# A nanobody against the bacterial endoribonuclease YbeY

A helical tyrosine, offering both an aromatic face and a hydroxyl group, was the most distinctive residue at this site on the endoribonuclease YbeY. In the starting model, all three recognition loops of a nanobody (CDR1, CDR2 and CDR3) reached it. Every structure and outcome here was computed, and no affinity was measured.

Target sequence: MQLIFSNETSTKIDKKIFESVLAKAKIGKKNISLVIVGDKRIQEINKIYRGKNKPTDVISFAYEDSPEFPKENLLGEIYISLDIAKKQSKEQSHTLKYELRFLFAHGVLHLLGYTHKTEDKLKKMLEMGAGLVE

Starting nanobody: QVQLQESGGGLVQPGGSLRLSCAASGRTSGDLASSWFRQAPGKEREFVAVALVLSGSTFYADSVQGRFTVSRDDAKNTVYLQMNSLKPEDTAVYYCAILRYIGDGRSRFYWGQGTQVTVSA

Residues are numbered sequentially along each chain, not by an antibody scheme. Each variant was built on the best design so far, the current lead, and compared with it.

## 1. S57L

Binder S57, in CDR2, only grazed target I4 and S6. Once S57L was made, the binder was predicted to grip the target more tightly. Leucine packed against I4, probably giving that strand residue a better nonpolar partner than serine had been. This variant became the current lead.

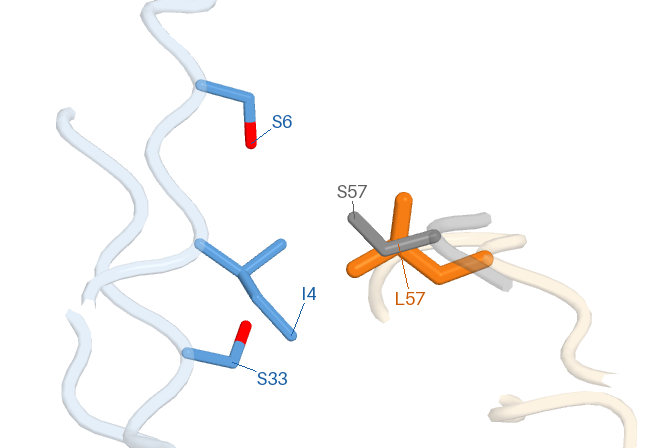
S57L beside target I4, S6 and S33, with the old side chain gray, the new one orange and target residues blue. Each close-up shows one of several predicted models, with close polar atoms joined by dashes; a bond that most other predictions lack is treated as absent in the text.

## 2. D31S and L32F

In CDR1, D31 hydrogen-bonded through its backbone to target Y49, while L32 lay against Y49, F61 and Y63. With both substitutions, predicted recognition deteriorated sharply, and the binder could not be placed reliably. Phenylalanine may have crowded the aromatic cluster, although the loss of aspartate could also have mattered.

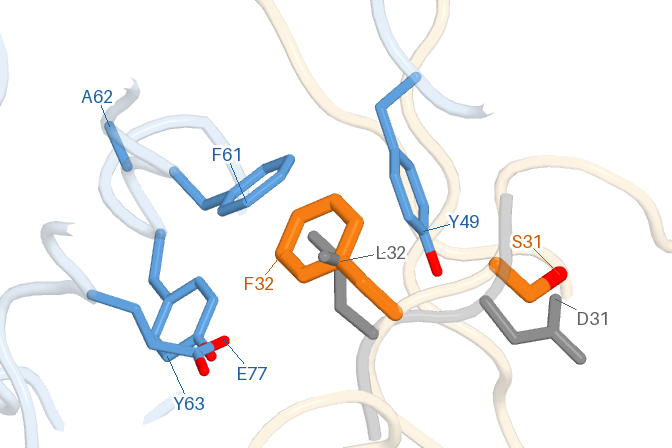
D31S and L32F near target Y49, F61 and Y63.

## 3. S55F and F109L

CDR2 residue S55 brushed target V35, E77 and Y79, and CDR3 residue F109 rested on S66 and F69. With S55F and F109L, the modelled complex seemed more loosely bound, and its arrangement was uncertain. A bulky ring may have fitted poorly beside charged E77, but the two effects could not be separated.

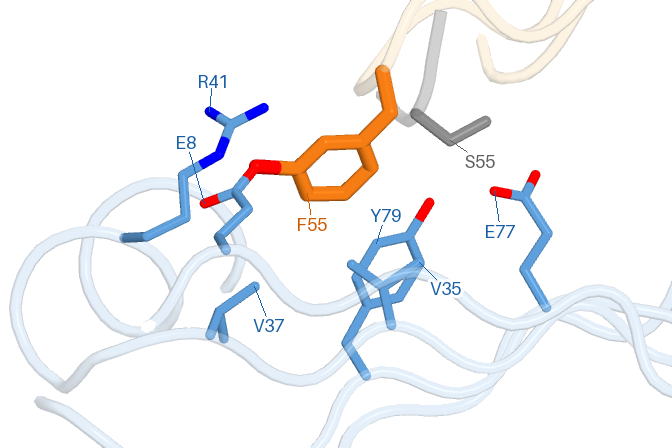
S55F near target V35, E77 and Y79.

## 4. S107R

S107, in CDR3, formed a hydrogen bond to the backbone of target A62. When S107R was introduced, predicted affinity held about level. Position 107 kept that bond and added a salt bridge to target D65, while binder S55 gained a hydrogen bond to E77. Competition from water may have limited the value of the charge pair. The current lead was retained.

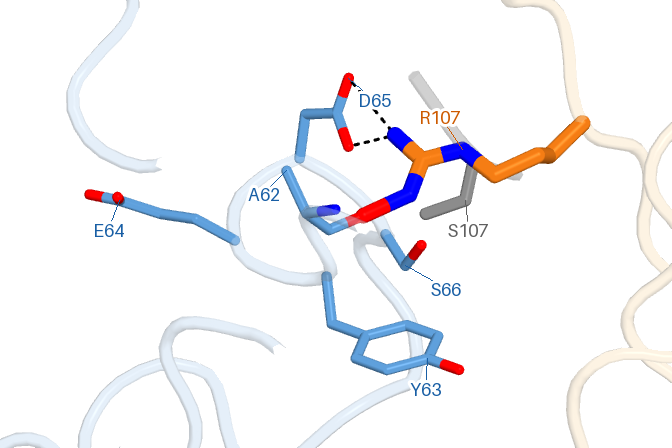
S107R beside target A62 and D65.

## 5. L54Y

CDR2 residue L54 nestled among target I45, Y49, F61 and Y79, with its backbone hydrogen-bonded to R41. Once L54Y was made, the binder was expected to grip far more loosely, and no dependable binding mode emerged. The pocket probably could not accommodate a longer, rigid side chain with a polar tip.

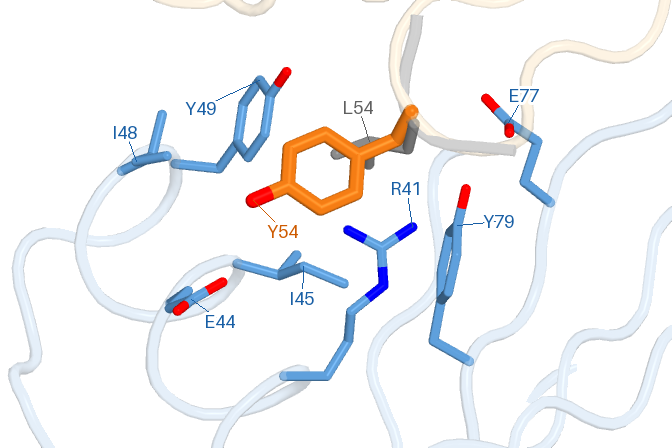
L54Y among target R41, I45, Y49 and Y79.

## 6. F59G

F59, in CDR2, leaned on target I4 and E72. After F59G, computed recognition deteriorated. Glycine made no lasting contact, and binder L52 also lost its packing against target L74. The ring had apparently both covered target surface and supported a neighbouring contact.

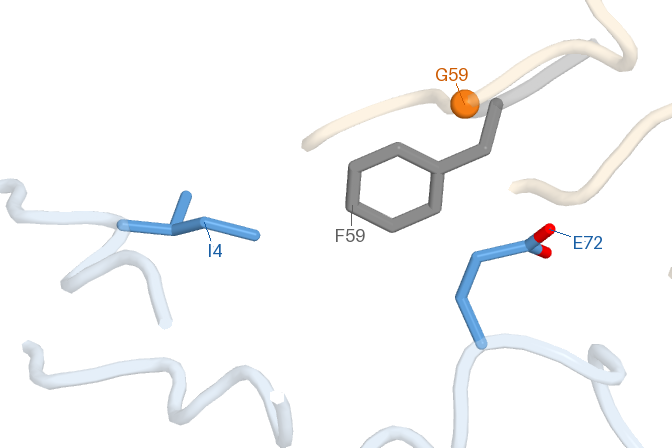
F59G near target I4 and E72.

## 7. F59Y

This substitution added a hydroxyl to the same ring that touched target I4 and E72. With F59Y, the predicted complex seemed much more loosely bound, and its geometry was unreliable. The hydroxyl may have lacked room or a partner to replace its water, though no contacts could confirm this.

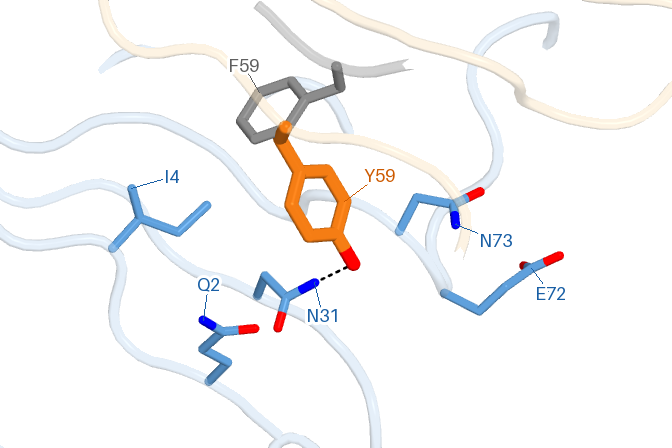
F59Y near target I4, N31, E72 and N73.

## 8. L54S

Serine next replaced the leucine enclosed by target I45, Y49, F61 and Y79. When L54S was put into the binder, predicted affinity fell steeply, with no trustworthy placement. Serine probably left the pocket underfilled. Together with L54Y, this suggested a need for a nonpolar side chain of about leucine's size.

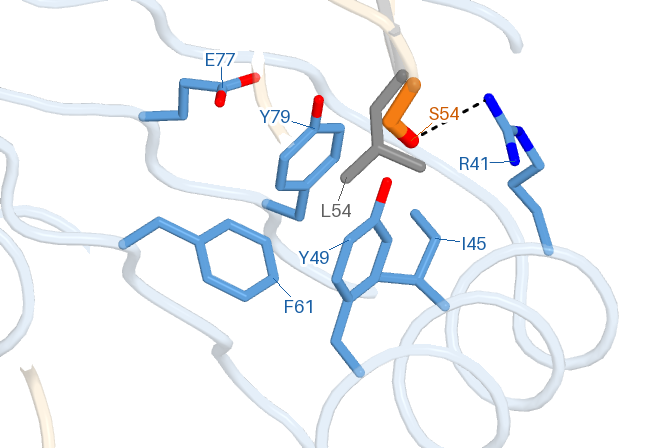
L54S among target I45, Y49, F61 and Y79.

## 9. L32I and L57F

Binder L32 contacted target Y49, F61 and Y63, and binder L57 contacted I4. Once L32I and L57F were made, the modelled grip loosened. I32 no longer reached F61, while F57 spread across I4, S6 and S33 and framework F37 picked up target E68. Isoleucine branches closer to the backbone than leucine and may have fitted the aromatic cluster less well, but either substitution could have been responsible.

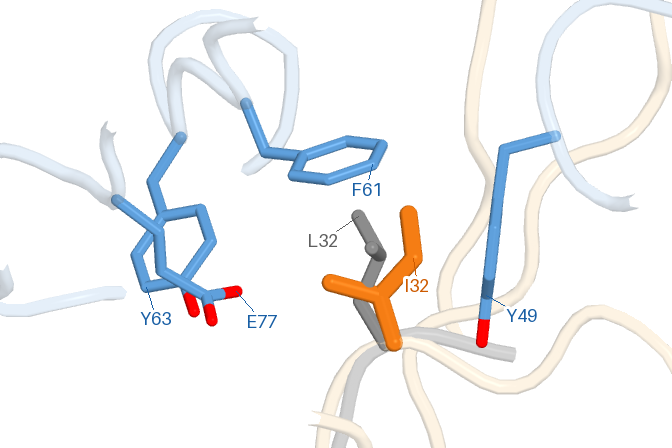
L32I beside target Y49, F61 and Y63.

## 10. G30L and F109L

G30, in CDR1, scarcely met target I48 and Y49, while F109 lay on S66 and F69. With G30L and F109L, predicted recognition improved. L30 packed against both helix residues, and L109 kept the contact with F69. New nonpolar coverage of the helix was a plausible cause, although neither substitution was tested alone. Both entered the current lead, showing that F109L, also present in variant 3, was acceptable in this pairing.

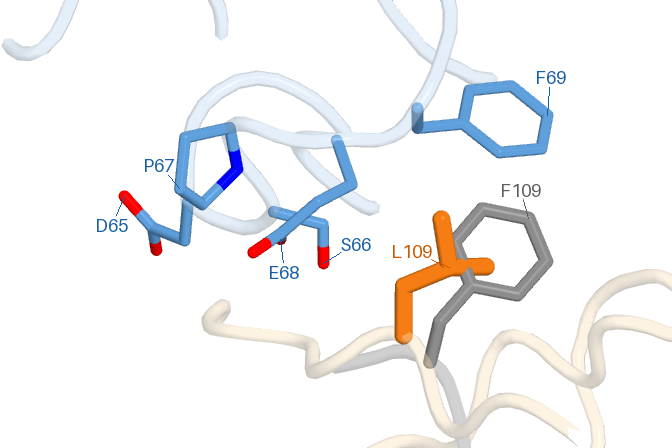
F109L beside target S66, E68 and F69.

## 11. S29D and L32F

In CDR1, S29 lightly touched target I48 and Y49, and L32 packed against Y49 and F61. With S29D and L32F, the computed complex seemed far more loosely bound and had no credible arrangement. Both variants containing L32F had now fared badly, which pointed toward crowding by the ring without isolating it. A new charge near I48 might also have been costly.

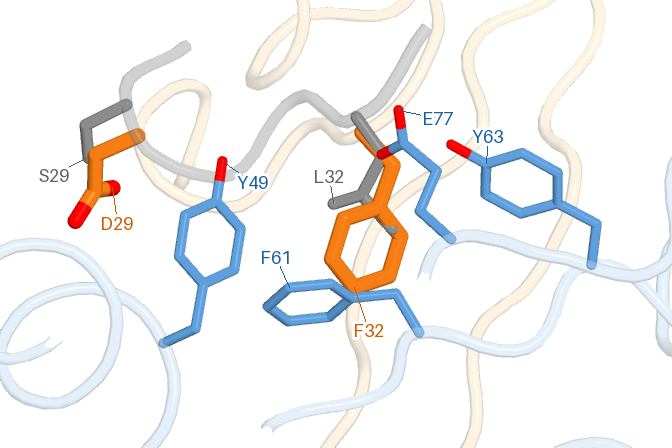
S29D and L32F near target Y49, F61 and Y63.

## 12. L52N

CDR2 residue L52 rested against target L74. When L52N was introduced, predicted affinity fell. Asparagine hydrogen-bonded to target S33 and Y63 and touched E77, but no longer packed on L74. Binder L57 and F59 gained contacts with S6 and N31, respectively. The new hydrogen bonds apparently did not repay the lost nonpolar packing and the cost of removing water from an amide.

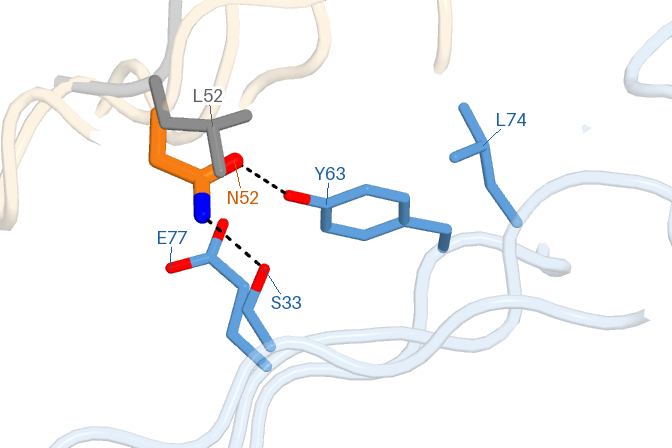
L52N among target S33, Y63, L74 and E77.

## 13. S107K

Lysine replaced the serine bonded to the backbone of target A62. Once S107K was made, the binder was predicted to grip more loosely. The A62 bond survived, but lysine formed no salt bridge, unlike arginine earlier. Binder L30 lost target Y49 and binder Y101 lost F61, while L32 gained Y63 and the S55 backbone bonded to Y79. The losses at the aromatic cluster may have outweighed the gains. Neither positive side chain had improved on serine.

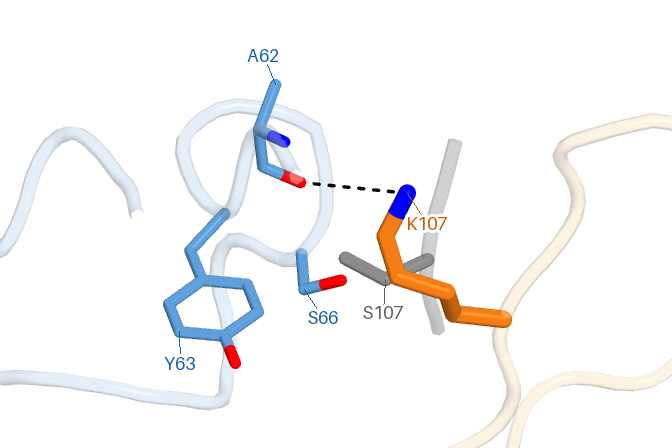
S107K beside target A62, Y63 and S66.

## 14. L52Y

Tyrosine replaced the leucine that contacted target L74. Following L52Y, modelled recognition improved. Y52 retained L74, packed against Y63 and N73, and hydrogen-bonded to N73. Elsewhere, binder L32 gained Y63, L57 gained L74 and S55 bonded to E77, although L54 lost its backbone bond to R41 and F59 left I4. Unlike asparagine, tyrosine added a polar contact while extending nonpolar packing, which probably explained its advantage. It joined the current lead.

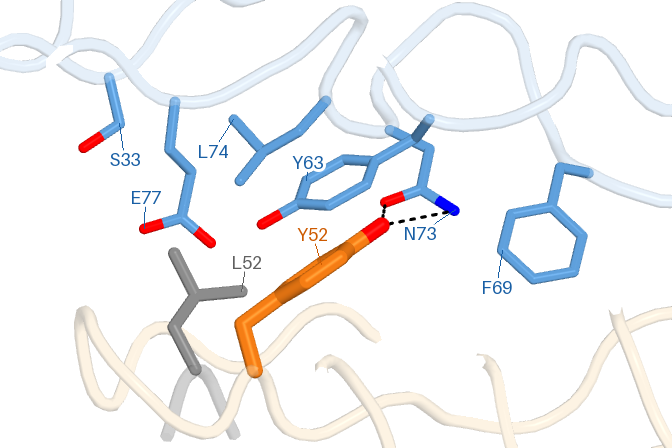
L52Y among target Y63, N73 and L74.

## 15. F59L

Binder F59 now lay against target L74. With F59L, the predicted complex seemed more loosely bound. Leucine touched N73 instead, and binder L57 also lost L74. Framework F37 moved from target E68 to P70, framework F47 gained N73, and Y52 gained E77. Since glycine, tyrosine and leucine all fell short, this position appeared to suit a broad ring without a polar tip.

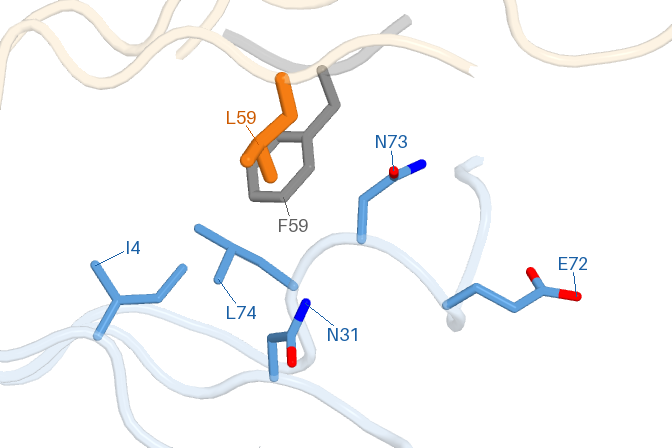
F59L near target E72, N73 and L74.

## 16. A33G and D104E

Neither A33 in CDR1 nor D104 in CDR3 had a persistent target contact. When A33G and D104E were introduced, predicted affinity rose. G33 still made no steady contact, but E104 formed a salt bridge with target K117. Glutamate's extra methylene plausibly supplied the necessary reach, although glycine might have helped by altering CDR1's shape. Both were carried forward.

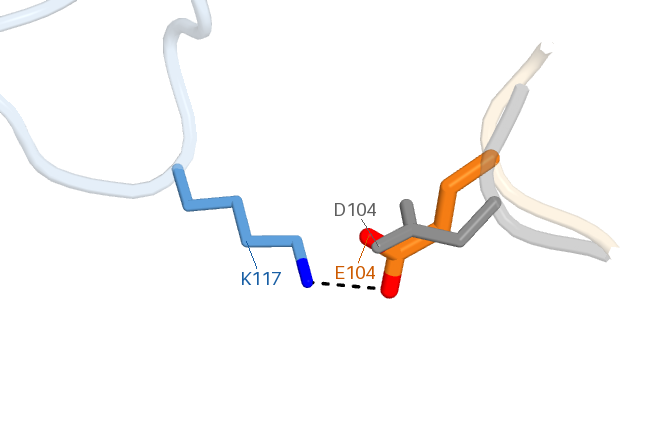
D104E beside target K117.

## The final design

Variant 16 was the best design overall, combining G30L, A33G, L52Y, S57L, D104E and F109L. It was predicted to bind far better than the starting nanobody, and its interface was modelled with confidence.

Final nanobody: QVQLQESGGGLVQPGGSLRLSCAASGRTSLDLGSSWFRQAPGKEREFVAVAYVLSGLTFYADSVQGRFTVSRDDAKNTVYLQMNSLKPEDTAVYYCAILRYIGEGRSRLYWGQGTQVTVSA

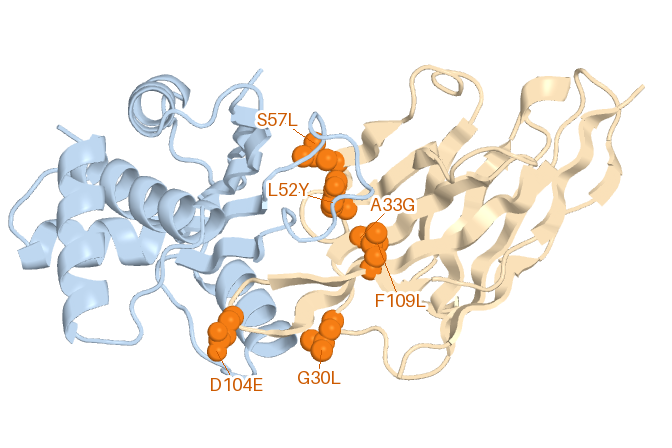
The final complex, with the target pale blue, the binder pale orange and side chains that differ from the start as orange spheres.

## What this target wants from a binder

The predictions favored closely fitted nonpolar side chains around the target's aromatic residues. Binder L54 filled the pocket of I45, Y49, F61 and Y79, while L32 spanned Y49, F61 and Y63. Binder L30, L99 and Y101 covered more of that cluster. Around target L74, the preferred combination was tyrosine at 52, phenylalanine at 59 and leucine at 57, which also reached I4. Binder L109 and framework F37 and F47 lay against target F69.

Polar contacts complemented this packing in the final model. The backbones of binder D31 and L54 bonded to Y49 and R41, S55 engaged E77 and Y79, G105 and S107 held the backbone of A62, and E104 paired with K117.

The predictions argued against tyrosine or serine at 54, asparagine at 52, lysine at 107, and glycine, leucine or tyrosine at 59. Phenylalanine at 32, 55 or 57 and isoleucine at 32 were suspect, though tested only in pairs. Overall, they favored adding hydrogen bonds or salt bridges where the nonpolar fit was preserved, and such bonds alone did not guarantee a gain.